The target is a transporter from Gammaproteobacteria, or possibly one domain of it.

Target sequence: MNNADQPQPLTAEQPKNPLHGFTLEQILNSLLSHYGGYPALAAQIKIKCFIENPSVKSSLKFLRKTPWARTEVETLFIRLRLYR

Starting minibinder: SPLEDKIEDIINKILDKVFAKYPQYWPAMLAEADRQGIENLTDLEGFKKFFKIIKAIIKEKEQ

Here is the predicted structure of the unmutated complex.
């Protein structure tokens, strides 16, 4: 029987993209707030832009052009449940 | 400096390629770098150590 009317669990529980609704800047600022600044964030993600003369502006510039580093930042945000 | 910036660009291009080719091993590579106490993955000194880790893990996992 080809019954396309079966209730679809789509309305119950769908995996959510935990990054949905968050800009990269919001993600970075949440991590900075969680760790209390760049020194502790740099201990977790060991990249120069978090270590030497760090700023939100320079960090975002680097992360937008550097896929491996952006993924590390996003993954840490998800791991820490900072999306709620 | 302009030279340091160029070196950093080369390093990050290499790391982007490793990440794109071996995403399944990337967590193990980072964990080993952490265990070895590498403080900066993207300066030349830290990258030299990290690249040895990358090669060793690829060799181990590709056996």
């Amino acid at each position: 029987m080809n019954n396309a009317d079966q209730p679809q669990p789509l309305t119950a529980e769908q995996p959510k993209n935990p990054l949905h609704g968050f800009t990269l800047e919001q993600i970075l600022n949440s991590l900075l707030s969680h760790y209390g600044g760049y020194p502790a964030l740099a201990a977790q993600i060991k990249i120069k832009c978090f270590i030497e003369n760090p700023s939100v502006k320079s960090s975002l510039k680097f992360l937008r052009k550097t896929p491996w580093a952006r993924t590390e930042v996003e993954t840490l945000f998800i791991r820490l449940r900072l999306y709620r | 400096s302009p030279l340091e910036d160029k070196i950093e660009d080369i390093i990050n291009k290499i790391l982007d390629k490793v990440f794109a080719k071996y995403p399944q091993y990337w967590p193990a590579m980072l964990a080993e770098a952490d265990r070895q106490g590498i403080e900066n993955l993207t300066d030349l000194e830290g990258f030299k150590k990290f690249f040895k880790i990358i090669k060793a893990i690829i060799k181990e996992k590709e056996q």

The structures and binding effects described here, however plausible, are computed predictions and have not been measured.

The first variant puts lysine in place of the binder's Glu39, a loop residue that grazes the target's Lys46 and Ile51, and proline in place of Leu44, which sits in helix 3 without a lasting target contact. Predicted binding is improved, and this becomes the current lead. Both positions stay peripheral, while the binder's Glu8 now rests against target Lys48 and its Asp43 comes near the like-charged target Glu52. These contacts offer no clear explanation for the gain.

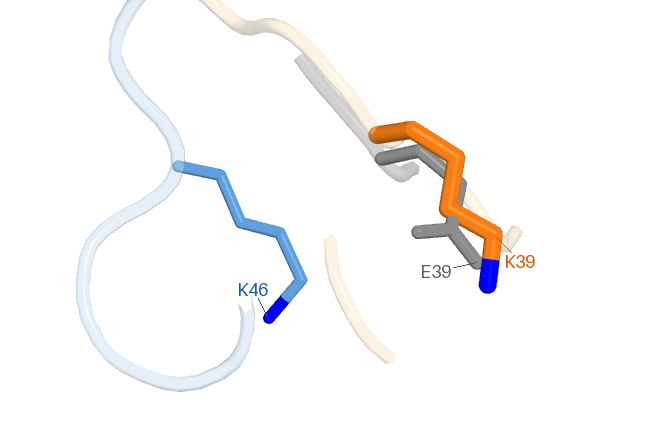
Lysine in place of Glu39 near Lys46, with the old side chain gray, the new one orange and target residues blue. Each close-up shows one of several predicted models, with close polar atoms joined by dashes; the discussion ignores those that don't recur across predictions.

Next come tryptophan in place of Leu15, glutamine in place of Lys39 and aspartate in place of Leu41. Leu15, in helix 1, leans on target Trp68, while the loop residue Leu41 lies against target Lys46 and shares a backbone hydrogen bond with it. The variant is a far poorer predicted binder, with no reliable docked structure. Added bulk at 15 or a charge at 41 could disrupt a nonpolar fit.

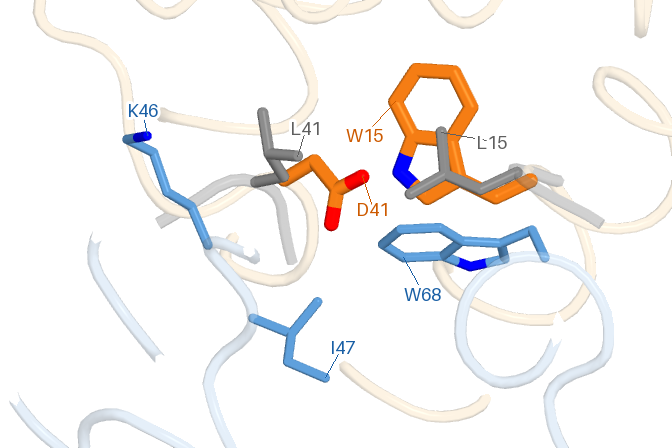
Aspartate at 41 and tryptophan at 15, overlaid on the earlier pose, with target Lys46, Ile47 and Trp68.

Glutamine at 39 is then combined with tyrosine in place of Leu41 and tryptophan in place of Glu8, which forms a salt bridge from helix 1 to target Lys48. The calculation strongly disfavors this set. Tyr41 preserves leucine's contacts, and Trp8 spreads over the target's Lys48, Cys49 and Phe62. However, the salt bridge is gone, as is the hydrogen bond from binder Asp16 to the backbone of target Trp68. The extra packing apparently cannot repay those polar losses.

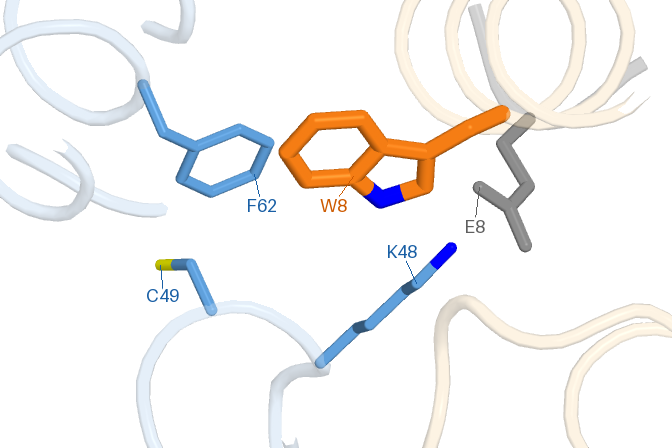
Tryptophan in place of Glu8, beside target Lys48, Cys49 and Phe62.

Another variant has alanine in place of Glu8, the partner of target Lys48, and isoleucine in place of Leu41, the neighbor of target Lys46. Predicted binding is sharply reduced, and the binder's placement is uncertain. Alanine cannot form a salt bridge, and isoleucine branches closer to the backbone than leucine, so either could be responsible.

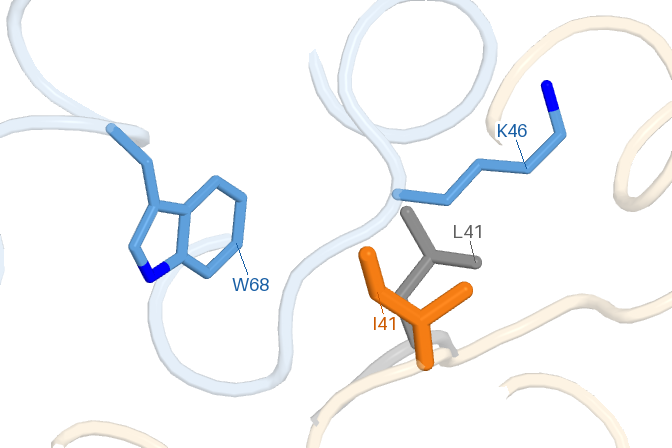
Isoleucine in place of Leu41, with target Lys46 and Trp68.

The binder's Asp34, in helix 2, forms a salt bridge with target Lys46, and its loop residue Asn40 touches target Lys48 and Ile51. With alanine in place of Asp34, leucine in place of Asn40 and phenylalanine in place of Leu41, the design is expected to be a much weaker binder. No dependable complex emerges, perhaps because the target's lysines lose polar partners.

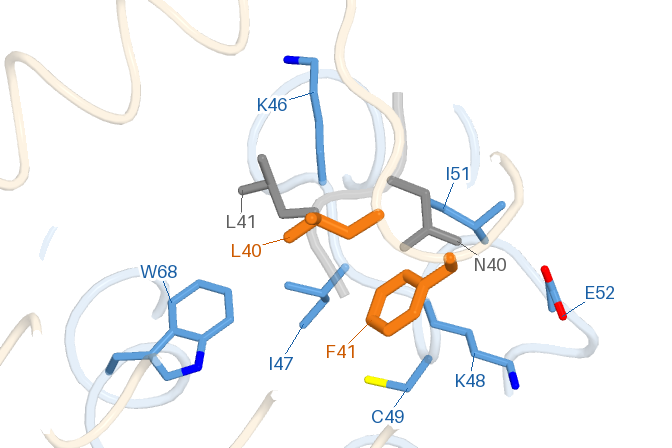
Phenylalanine at 41 and leucine at 40, overlaid on the earlier pose near target Lys46, Lys48, Ile51 and Trp68.

The same changes at 40 and 41 now accompany leucine in place of Phe19, a helix 1 residue resting on target Trp68 and Thr71. The predicted effect is strongly negative, again without a trustworthy pose. Asp34 is intact here, which casts suspicion on the shared loop changes, though the smaller side chain at 19 may also contribute.

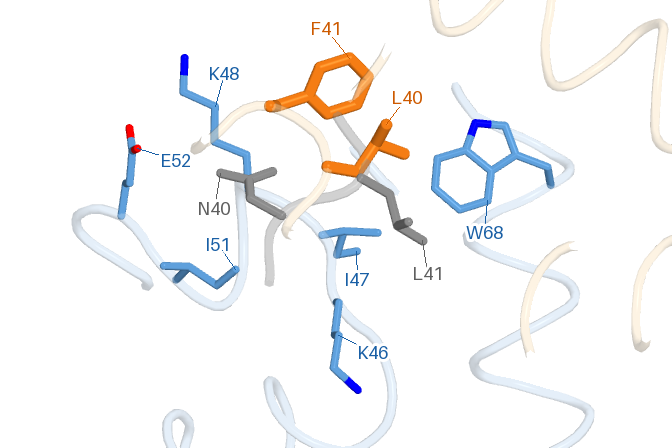
Leucine at 40 and phenylalanine at 41, near target Lys46, Lys48, Ile51 and Trp68.

The next variant uses lysine in place of Phe19, glutamate in place of Ala28 and phenylalanine in place of Asn40. Ala28, in helix 2, has no regular target contact, unlike the other two. This is a much poorer predicted binder, and its docking is unresolved. Lysine may be a poor substitute for a ring against target Trp68, and phenylalanine offers nothing to the charge of target Lys48.

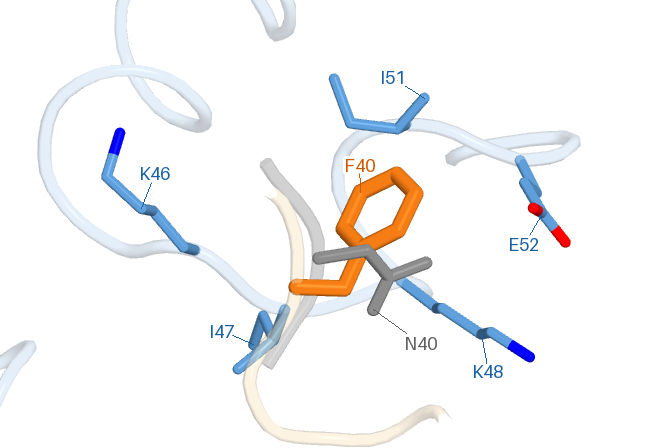
Phenylalanine in place of Asn40, near target Lys46, Lys48, Ile51 and Glu52.

Valine in place of Leu15 and tryptophan in place of Leu41 alter the side chains facing target Trp68 and Lys46, respectively. Predicted binding is greatly reduced, with no convincing arrangement of the two proteins. Both replacements are hydrophobic, so shape may be the issue: valine has less reach, and tryptophan needs more room.

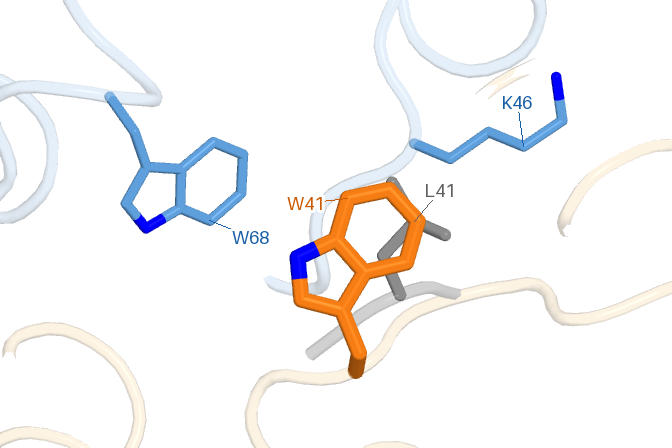
Tryptophan in place of Leu41, with target Lys46 and Trp68.

Histidine in place of Phe19 and aspartate in place of Asn40 revisit the contacts with target Trp68 and Lys48, together with lysine in place of Arg35, a helix 2 residue off the interface. The variant is expected to be a much stronger binder and becomes the current lead.

His19 still lies against target Trp68 and Thr71 and adds a hydrogen bond to target Glu72, which loses its bond to binder Trp26. Asp40 forms a salt bridge with target Lys48 and a hydrogen bond to its backbone, while binder Thr42 gives up its own bond to that backbone. The binder's Asn12, Asp16 and Leu41 also gain contacts with target Trp68. Lys35 stays out of contact. Adding well-matched polar groups while keeping the packing probably explains the gain, though no change is tested alone.

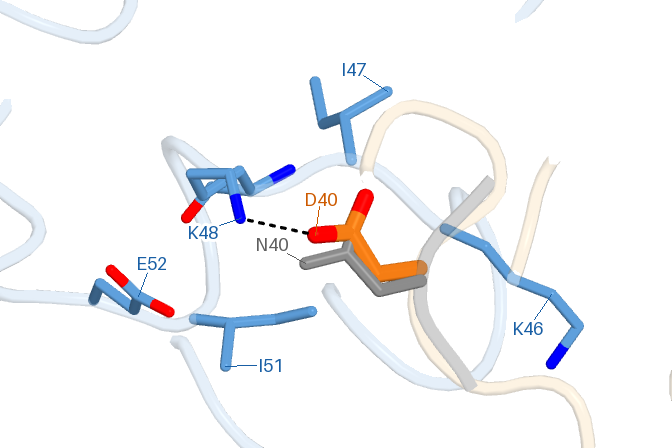
Aspartate in place of Asn40, near target Lys46, Lys48, Ile51 and Glu52.

From this lead, tyrosine goes in place of Asp34, the salt bridge partner of target Lys46, and tryptophan in place of Lys39, which brushes target Lys46, Ile47 and Ile51. The variant is heavily disfavored by the calculation and has no well-defined pose. As with alanine at 34, losing the negative charge is a plausible cause, although two large rings might also crowd the site.

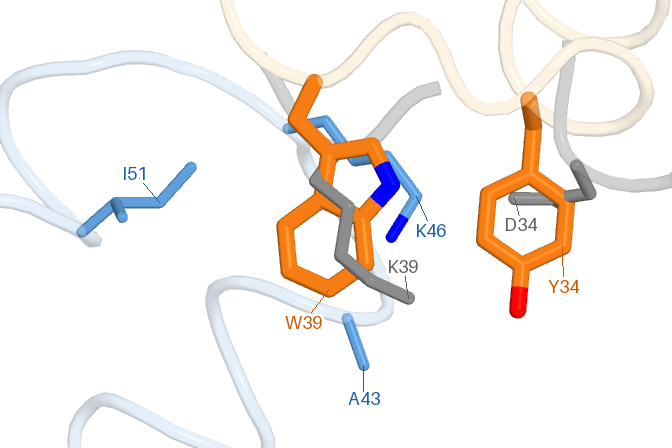
Tryptophan at 39 and tyrosine at 34, with target Ala43, Lys46 and Ile51.

Alanine in place of Ile10, in helix 1, and aspartate in place of Ala28 affect positions that make no sustained contact with the target. Predicted binding is essentially unchanged, and the current lead stays. Neither new residue engages the target, which fits the neutral result.

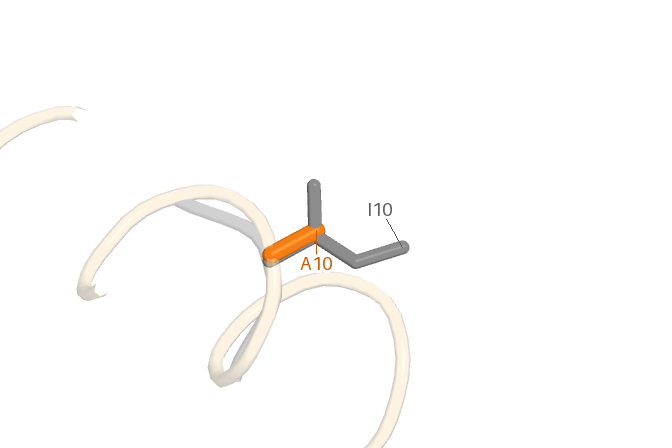
Alanine in place of Ile10, with no target residue close enough to draw.

Next, phenylalanine returns in place of His19, the hydrogen bond partner of target Glu72, and glutamine goes in place of Lys55, a helix 3 residue away from the target. The result is a far poorer predicted binder. Phe19 covers target Trp68 and Thr71 but cannot bond to Glu72, which pairs with binder Trp26 again. Since Gln55 makes no contact, the likeliest reading is that histidine's polar ring matters.

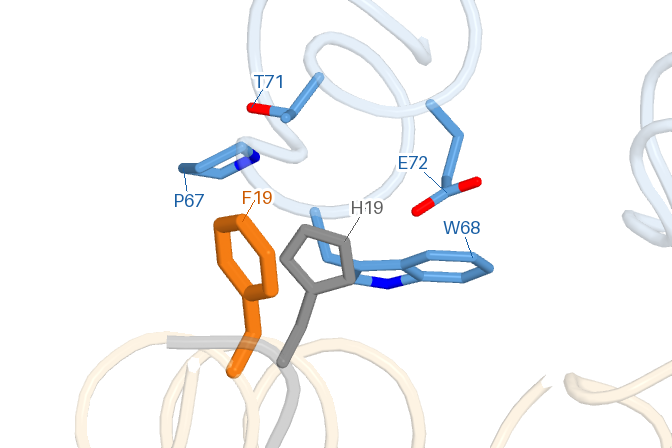
Phenylalanine in place of His19, with target Pro67, Trp68, Thr71 and Glu72.

Along helix 1, a variant places glycine in place of Glu8, histidine in place of Asn12 and tyrosine in place of Asp16. Glu8 pairs with target Lys48. Asn12 touches target Phe62 and Thr66, Asp16 touches target Pro67, and both hydrogen-bond to target Trp68. Predicted binding is drastically reduced, leaving no credible pose. These polar links are all put at risk together, and glycine may loosen the helix.

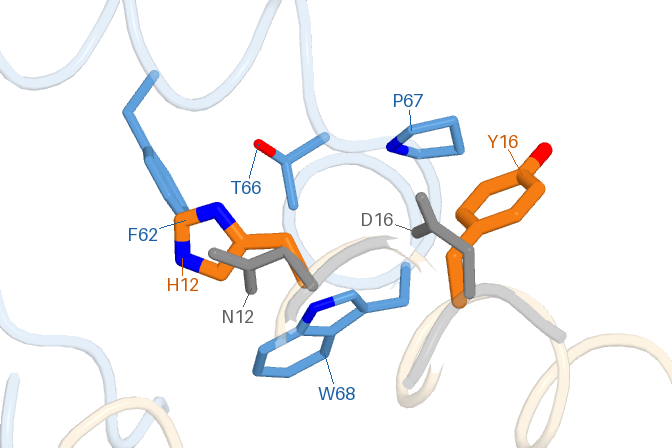
Histidine at 12 and tyrosine at 16, overlaid on the earlier pose, with target Phe62, Thr66, Pro67 and Trp68.

Methionine in place of Asn12 and leucine in place of His19 replace the side chains that hydrogen-bond to target Trp68 and Glu72. This design is expected to be a far weaker binder, and its position on the target is unclear. Neither nonpolar replacement is suited to those bonds, which may account for the drop.

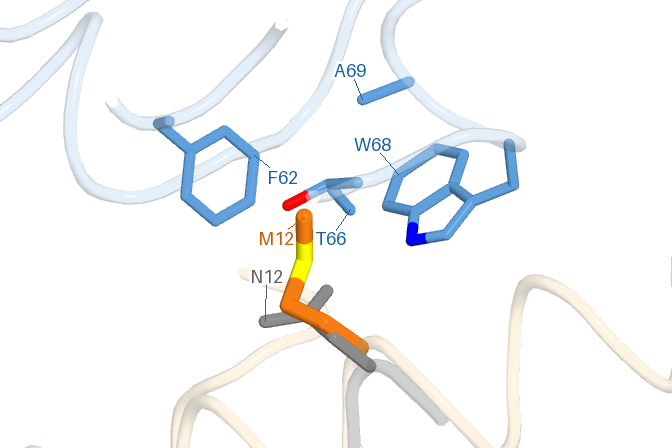
Methionine in place of Asn12, overlaid on the earlier pose, with target Phe62, Thr66, Trp68 and Ala69.

In helix 2, aspartate in place of the noncontacting Ala28 is paired with valine in place of Leu30, which only skims target Glu72. The predicted effect is positive, making this the current lead. Asp28 remains off the interface, and Val30 lightly touches target Lys46. The earlier neutral variant containing Asp28 hints that valine is responsible, but so faint a contact does not explain why.

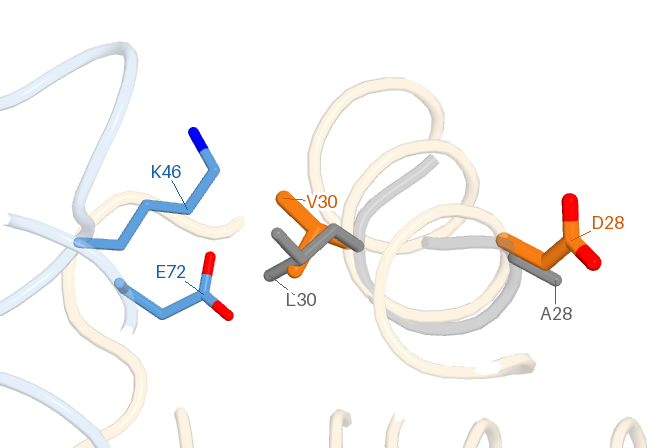
Valine at 30 and aspartate at 28, with target Lys46 and Glu72.

Glutamine in place of Glu8 and glycine in place of Asn12 alter the helix 1 residues that meet target Lys48 and the patch around target Phe62, Thr66 and Trp68. The calculation strongly disfavors the pair. Gln8 makes no stable contact, and Gly12 scarcely reaches Trp68. Glutamine is about the size of glutamate, which suggests that charge matters at 8, though the lost side chain at 12 could be just as costly.

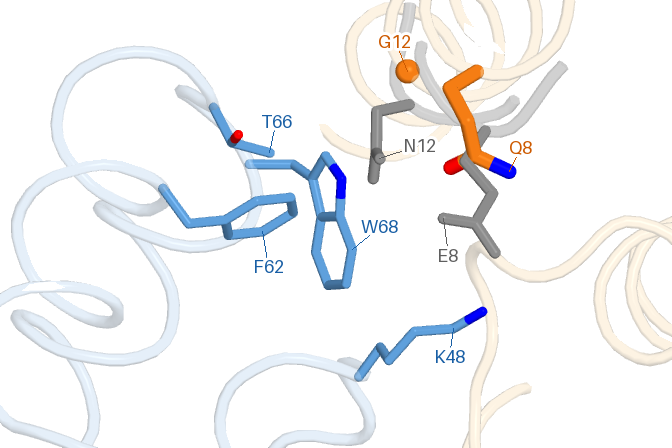
Glycine at 12 and glutamine at 8, with target Lys48, Phe62, Thr66 and Trp68.

The best design overall carries His19, Asp28, Val30, Lys35, Lys39, Asp40 and Pro44. It is a much better predicted binder than the starting design, and its interface is modelled with confidence.

Final sequence: SPLEDKIEDIINKILDKVHAKYPQYWPDMVAEADKQGIKDLTDPEGFKKFFKIIKAIIKEKEQ

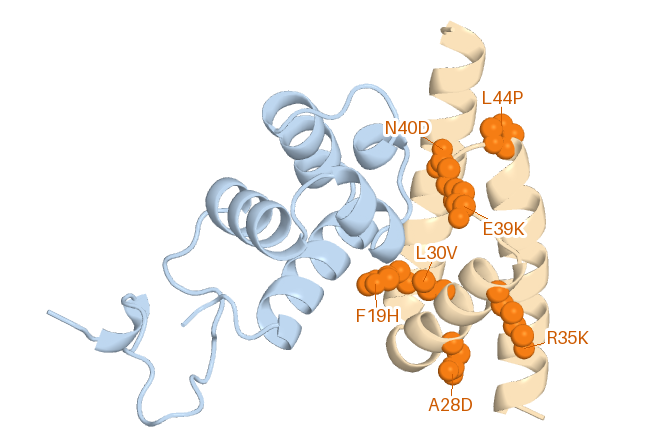
The final complex, with the target pale blue, the binder pale orange and side chains that differ from the start as orange spheres.

The predictions favor a binder that meets this target's lysines with acidic side chains: Glu8 and Asp40 for target Lys48, and Asp34 for target Lys46. Around target Trp68, they favor packing from Leu15 and Trp26, compact hydrogen-bonding residues in Asn12 and Asp16, and a polar ring, His19, that also reaches target Glu72. Leucine is the preferred residue at 41, where the binder's backbone bonds to that of target Lys46.

The calculations argue against removing those charges, trading hydrogen bonds for hydrophobic bulk, or reshaping the leucines at 15 and 41, while positions 10 and 28 appear tolerant. Because every variant combines changes, these preferences are firmer as a pattern than for any single residue.